# Fitting a minibinder to a FabA/FabZ dehydratase

How does a small protein cover a surface where oily and polar groups lie side by side? Burying hydrocarbon releases ordered water, but burying a polar group costs energy unless it finds a new partner. Our target, the FabA/FabZ beta-hydroxyacyl-(acyl-carrier-protein) dehydratase of Hallella multisaccharivorax, poses this problem across a site made of helices, strands and loops.

Target sequence: MMNILKNLLYKIDSNEASHDNTIFHIALIKDSWIYRAHFPGNPVTPGVCIVQTALELLEQIINCELEITEVKDIRFLHILSPVACPKVDFVFTTIINTGGDISTMVNVMKNNTTFAQLSFTARNIPNKEAK

Starting design, a 92-residue minibinder: MLSKEEVWEELDNLGLEIAMSTSKEERKEILKEAIKLMKENGIKYAIAYYYRFSGGDDGDKIVLFFVLAENEESVKKMAKLFKFYKFIIKVD

Backbone model:
Amino acid sequence: MMNILKNLLYKIDSNEASHDNTIFHIALIKDSWIYRAHFPGNPVTPGVCIVQTALELLEQIINCELEITEVKDIRFLHILSPVACPKVDFVFTTIINTGGDISTMVNVMKNNTTFAQLSFTARNIPNKEAK
Amino acid sequence: MLSKEEVWEELDNLGLEIAMSTSKEERKEILKEAIKLMKENGIKYAIAYYYRFSGGDDGDKIVLFFVLAENEESVKKMAKLFKFYKFIIKVD
């Protein structure tokens, strides 16, 4: 699997699976060139990076390359700064796999703060299909 | 005058608003608002990444995610980061 942001923007400290949840404990890399560019002196996690991180973590859960085919809902509730919040959890509360179409709901949170809520559908990348 | 962070947050809200739009004309007006916001606050570069998906009977829908950049080098580097469709906005 190709990870674009793993070890560039974030590291996985640990993960755990319960009956209906999978949780990734993420460390944000505040010295990433992405944060130096967005924004100098005040690093802020771009919304597209939150979505891409969620996709990469879902790829790890499913163990295949995925592409987003539908965005059902995305809410950015609080700015996620690697300085103010160097550790954040990606909580996958729903993962439904129907013939390779994976639907999920993800909460991006730490303590009592929810930074984002994502709901999307992803599919196995066609060029990896039918070998 | 808003900070870069405040502009970025508002641009992302406009990008989500595009996903809720019902017409090409509405999307065009939202994009004009995004450009106006950049001009009013001295923001010269942005990259709009988008997902395109079927809205069923509503036709194709898009959602935009904005990334602001300070200079042309950062724009090029950020634009290459993802496979997503994107376009670069440069405001004079």

All structures and binding effects here are computed, and would need experiments to confirm them. Each mutant carries one replacement in the binder and is compared with the parent sequence, meaning the best design up to that point.

## 1. K77V

Should we expect K77V to be enhancing, neutral or detrimental for affinity? Detrimental, by prediction, so it is dropped. Lys77, on the binder's third helix, lies against the target's Trp33, and the mutant yields no reliable bound structure. Valine may be too short to cover the indole ring, and its branching suits helices poorly.

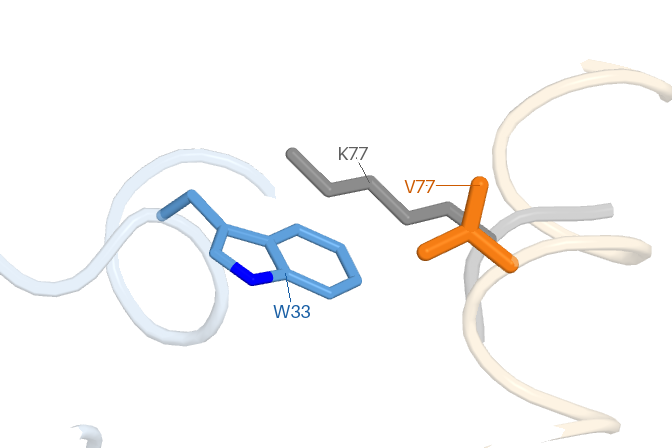
K77V beside the target's Trp33, with the old side chain gray, the new one orange and target residues blue, as in all close-ups. Here and below, any dashes link polar atoms that lie close in one sampled model; only those that persist from model to model count as bonds in the text.

## 2. W8K

Does W8K affect how the binder holds the target? It seems to: predicted binding weakens, and tryptophan stays. From the binder's first helix, Trp8 spreads across the target's loop residues His38, Phe39, Val44, Thr45 and Pro46. The mutant cannot be placed with confidence. A thin, charged chain is presumably a poor substitute for a broad ring here.

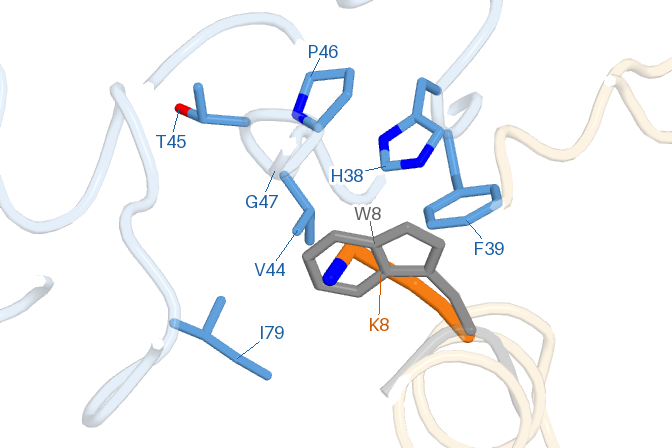
W8K with the target's His38, Phe39, Val44, Thr45, Pro46 and Ile79.

## 3. E5N

True or false: E5N costs the binder some predicted binding? True, and the parent sequence is unchanged. Glu5, also on the first helix, touches the target's Phe39 and hydrogen-bonds to its Asn42. The mutant's position on the target is uncertain. Asparagine may be too short to keep that bond while offering little nonpolar surface in exchange.

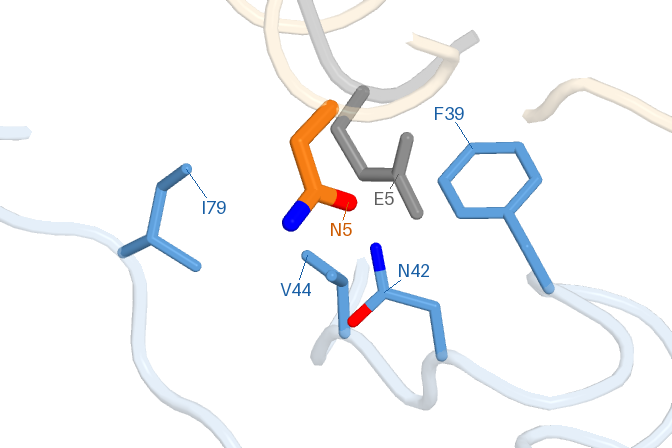
E5N near the target's Phe39, Asn42, Val44 and Ile79.

## 4. L81F

If the parent sequence acquires L81F, which way does binding move? Upward, the prediction says, and the replacement is carried forward. Leu81, on the binder's third helix, meets the target's Ile4, Leu5, Trp33 and Ile34. Phenylalanine reaches Leu8 as well, though it leaves Ile34 in this model.

Elsewhere, the binder's Arg52 gains the target's Glu70, while its Phe65 and Phe82 give up some packing. The larger ring probably fills this hydrophobic patch well enough to compensate.

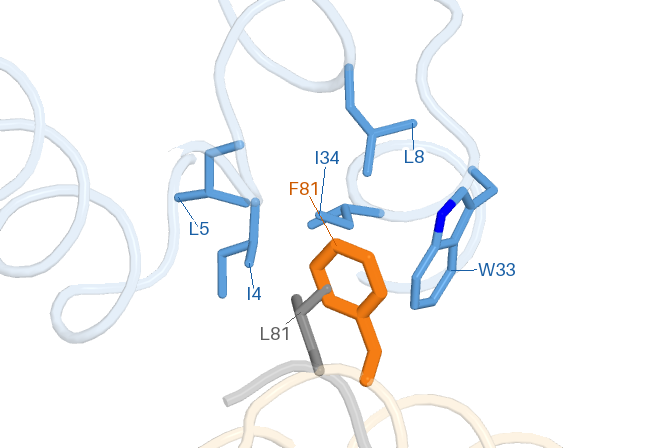
L81F among the target's Ile4, Leu5, Leu8, Trp33 and Ile34.

## 5. F84Y

Is F84Y likely to compromise the binder's hold? Yes, it is predicted to, and is set aside. The binder's loop residue Phe84 rests on the target's Val48 and Gln52. Tyrosine keeps both and adds a hydrogen bond to Gln52, but the binder's Phe82 slips off the target's Ile4. The new bond apparently does not repay the lost packing or the cost of taking a hydroxyl out of water.

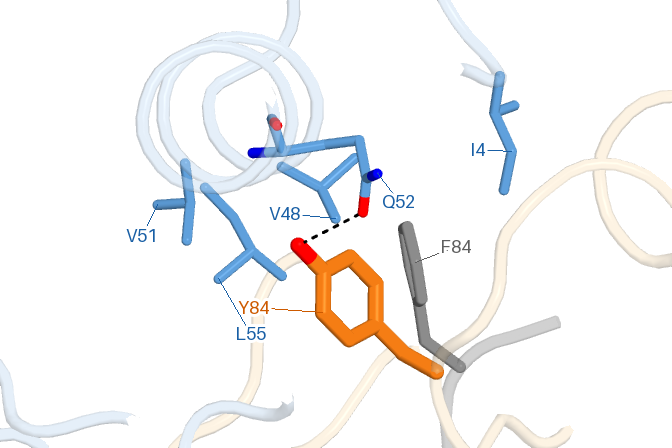
F84Y with the target's Ile4, Val48, Val51, Gln52 and Leu55.

## 6. Y51F

Is it correct that the Y51F mutant outperforms the parent sequence in modelled binding? Correct, by a large margin, and it takes over as parent. On the binder's first strand, Tyr51 faces the target's Val48, Val51, Ile68 and Val71. Phenylalanine keeps all but Val48, and the binder's Phe82 recovers the target's Val48 and Gln52.

None of the side chains around position 51 just named can hydrogen-bond to a hydroxyl. Removing it plausibly lifts a burial penalty while preserving the ring.

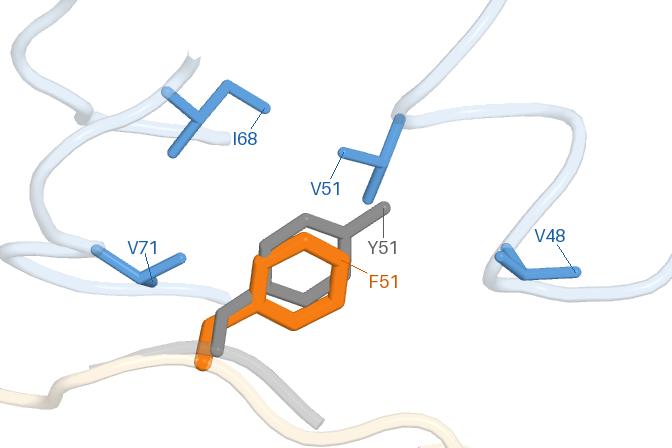
Y51F facing the target's Val48, Val51, Ile68 and Val71.

## 7. E9L

How would you classify the expected effect of E9L: enhancing, neutral or detrimental? It is computed to be detrimental, so glutamate remains. Both side chains touch the target's Ile79 from the binder's first helix. Leucine looks a natural partner for isoleucine, yet it finds nothing new, and the binder's Phe51 loses the target's Val51. This exposed-looking edge may simply offer no reward for extra hydrocarbon.

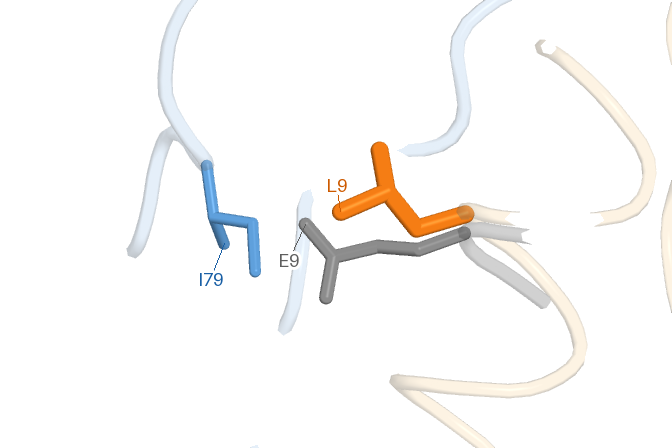
E9L next to the target's Ile79.

## 8. F81Y

Does F81Y make a difference to binding? It appears to: the modelled hold weakens, and phenylalanine is kept. In the current parent, the binder's Phe81 contacts the target's Ile4, Leu5, Leu8, Trp33 and Ile34. Tyrosine loses Leu5 and Ile34, and the binder's Phe82 leaves the target's Gln52. A new hydrogen bond from the binder's Ser54 to the target's Val71 backbone does not make up for this. The patch seems to favor a large, wholly nonpolar side chain.

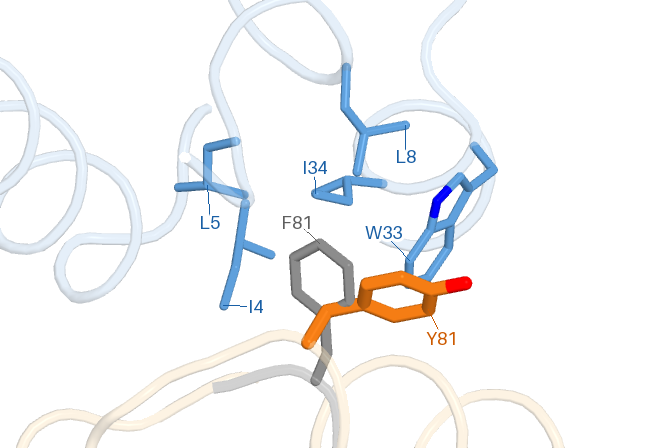
F81Y among the target's Ile4, Leu5, Leu8, Trp33 and Ile34.

## 9. F82H

True or false: F82H sacrifices some predicted binding? True, and the mutant goes no further. From a binder loop, Phe82 spans the target's Ile4, Leu5, Val48, Cys49 and Gln52. Histidine packs only against Leu5 and Val48. It hydrogen-bonds to Gln52, and the binder's Lys83 forms a salt bridge with the target's Glu59, but these polar gains evidently fall short of the hydrophobic coverage lost.

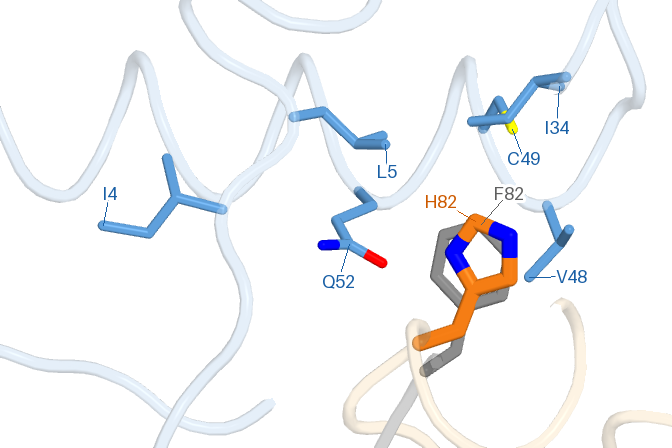
F82H with the target's Ile4, Leu5, Ile34, Val48, Cys49 and Gln52.

## 10. M78P

Suppose the parent sequence takes on M78P: where does binding go? Sharply downward, according to the prediction, so methionine stays. The binder's Met78 leans on the target's Trp33, and no dependable complex emerges for the mutant. Proline lacks the backbone NH that a helix uses for hydrogen bonding. It may distort the third helix, disturbing the binder's Lys77 and Phe81 too.

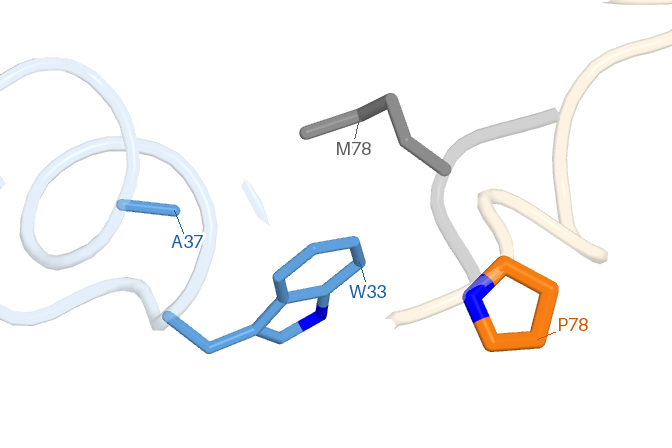
M78P near the target's Trp33 and Ala37.

## 11. F65Y

Would F65Y compromise the hold on the target? Yes, in the prediction, and it is not adopted. Phe65, on the binder's second strand, sits against the target's Val51, Ile74 and Phe76. Tyrosine loses Val51, as does the binder's Phe51. The binder's Trp8 and Glu9 also lose packing, while its Val67 and Glu70 gain some. The added hydroxyl probably has no room here and nudges the surrounding interface.

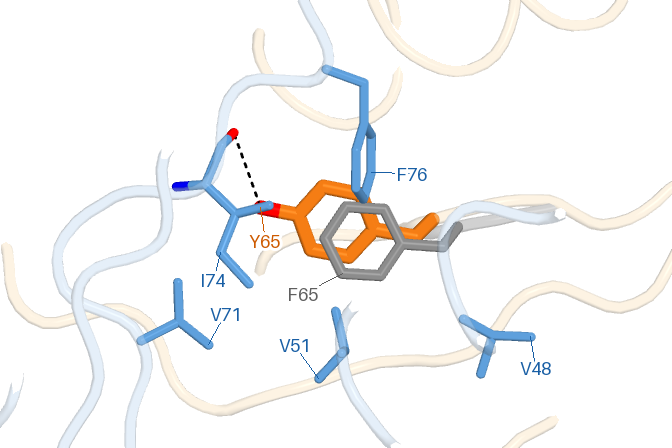
F65Y with the target's Val48, Val51, Val71, Ile74 and Phe76.

## 12. S54R

Can we say that the S54R mutant is predicted to outperform the parent sequence? No, the two come out on par, and serine is retained. In its binder loop, Ser54 hydrogen-bonds to the target's Glu70 and pairs backbones with Val71. Arginine keeps that pairing but trades Glu70 for contact with the target's Lys72 and a salt bridge to Asp73. Meanwhile the binder's Gly55 picks up Glu70 and its Arg52 lets go. One polar network seems to replace another of similar worth.

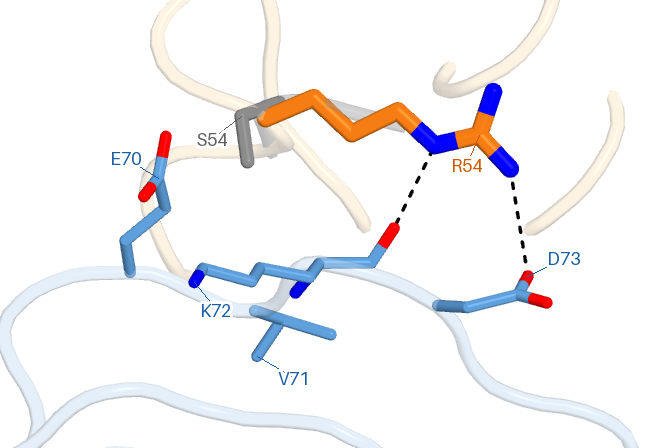
S54R along the target's Glu70, Val71, Lys72 and Asp73.

## 13. E5V

Is the expected effect of E5V enhancing, neutral or detrimental? Enhancing, by computation, and this mutant becomes the parent sequence. The binder's Glu5 currently hydrogen-bonds to the target's Asn42 and touches Ile79. Valine gives these up to settle against the target's Phe39 and Val44, and the binder's Val67 regains the target's His38.

Recall that asparagine fares worse here. Shortening alone therefore cannot explain the gain, and nonpolar packing is the likelier cause.

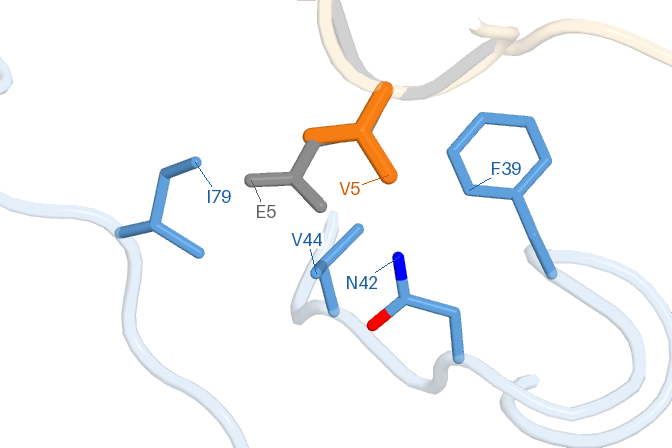
E5V near the target's Phe39, Asn42, Val44 and Ile79.

## 14. F65W

Does F65W alter the binder's hold? It seems so: binding is predicted to fall, and Phe65 stays. Tryptophan keeps the target's Ile74 and Phe76 but, like tyrosine, loses Val51. The binder's Trp8 also comes away from the target's Ile79. Both larger rings do worse, suggesting a space already well matched to phenylalanine.

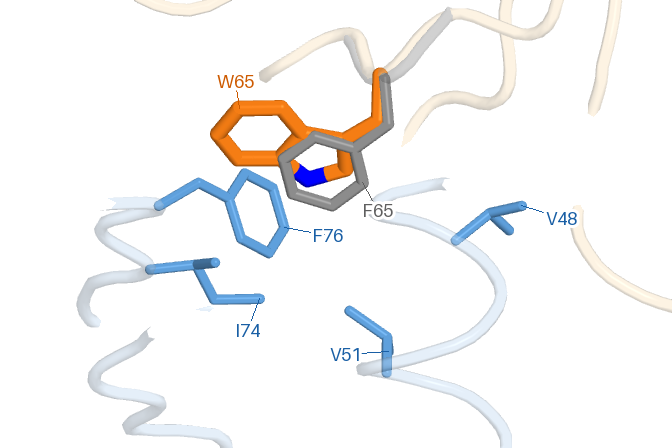
F65W with the target's Val48, Val51, Ile74 and Phe76.

## 15. V67Y

True or false: V67Y gives up some modelled affinity? True, so it is left behind. Val67, on the binder's second strand, touches the target's His38. Tyrosine extends to Pro46 as well, and the binder's Phe84 gains the target's Leu55, but its Trp8 loses Ile79. The contacts do not clearly explain the decline, though the ring may crowd Trp8, which also uses Pro46.

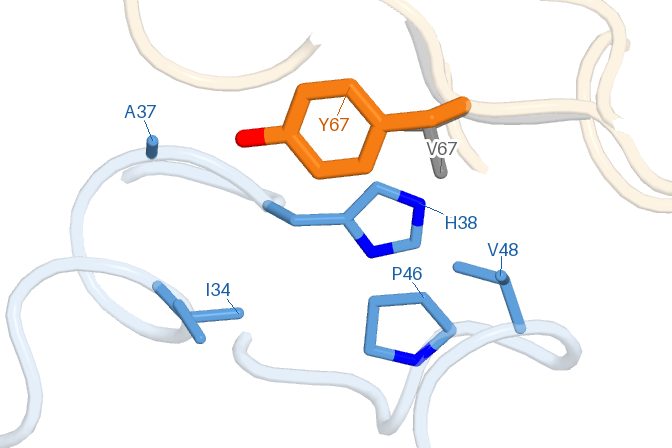
V67Y with the target's Ile34, Ala37, His38, Pro46 and Val48.

## 16. Y49E

With Y49E added to the parent sequence, in which direction does binding shift? Far downward, by prediction, and tyrosine remains. Either side chain reaches the target's Val48 from the binder's first strand, but glutamate brings a charge to that nonpolar surface, which is probably costly. Although the binder's Phe65 and Met78 gain packing, its Ser54 loses the backbone bond to the target's Val71, and its Arg52 and Val67 lose contacts too.

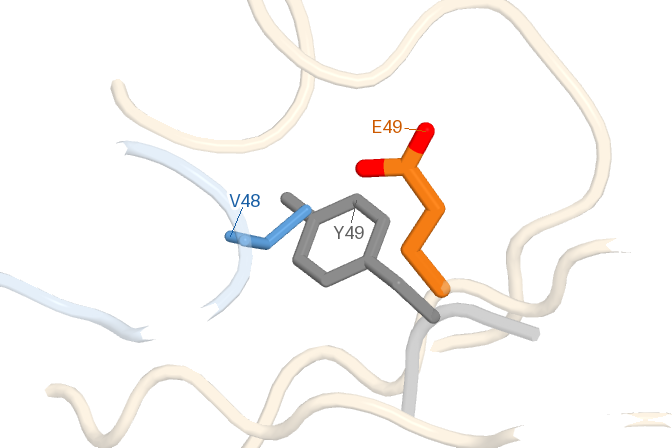
Y49E against the target's Val48.

## 17. E9K

Is E9K likely to compromise binding? No, the predicted hold stays about the same, and the parent sequence stands. Lysine touches the target's Ile79 just as glutamate does. Since reversing the charge is tolerated while leucine is not, binder position 9 may prefer a long, water-compatible side chain of either sign.

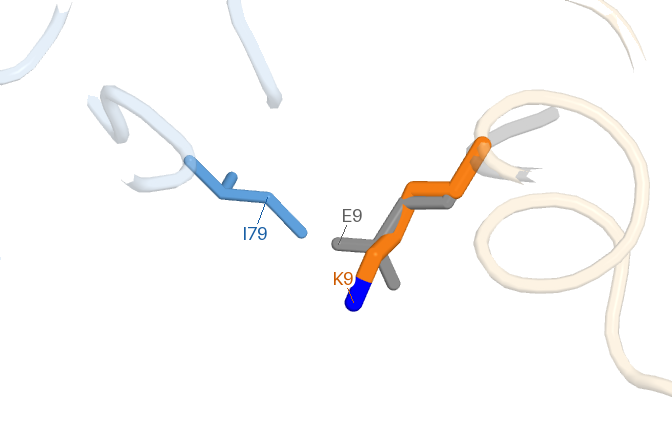
E9K next to the target's Ile79.

## The resulting design

The best design combines L81F, Y51F and E5V. It is predicted to bind far better than the starting design, with a confidently modelled interface.

Final sequence: MLSKVEVWEELDNLGLEIAMSTSKEERKEILKEAIKLMKENGIKYAIAYYFRFSGGDDGDKIVLFFVLAENEESVKKMAKFFKFYKFIIKVD

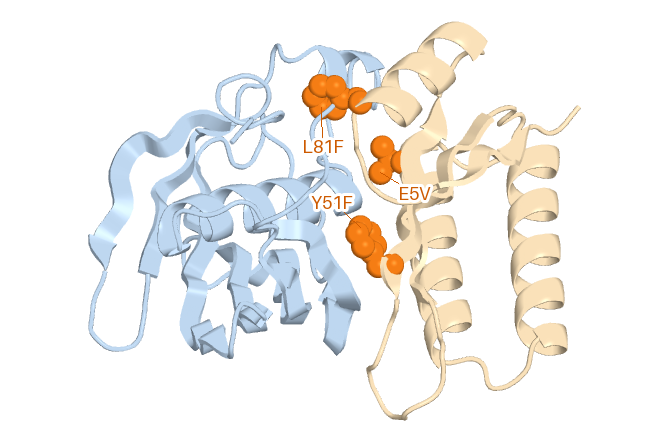
The final complex, with the target pale blue, the binder pale orange and side chains that differ from the start as orange spheres.

## What does this target want from a binder?

The predictions favor closely fitted nonpolar side chains. Phenylalanine at binder positions 51 and 65 covers the target's Val51 and the strand residues Ile68, Val71, Ile74 and Phe76. Phenylalanine at 81, 82 and 84 covers the patch running from the target's Ile4 and Trp33 to Val48 and Gln52. The binder's Trp8 and Val5 address the target loop around Phe39 and Val44. Tyr49, a compact Val67, and the long Lys77 and Met78 beside the target's Trp33 are also worth preserving.

There is more freedom at binder positions 9 and 54, where lysine and arginine respectively leave predicted binding about level.

The predictions disfavor hydroxyls on these phenylalanines wherever tried, histidine at 82, extra bulk at 65 or 67, charge at 8 or 49, leucine at 9 and proline at 78 in the third helix. On this surface, a new hydrogen bond or salt bridge is not expected to repay the loss of good hydrophobic packing.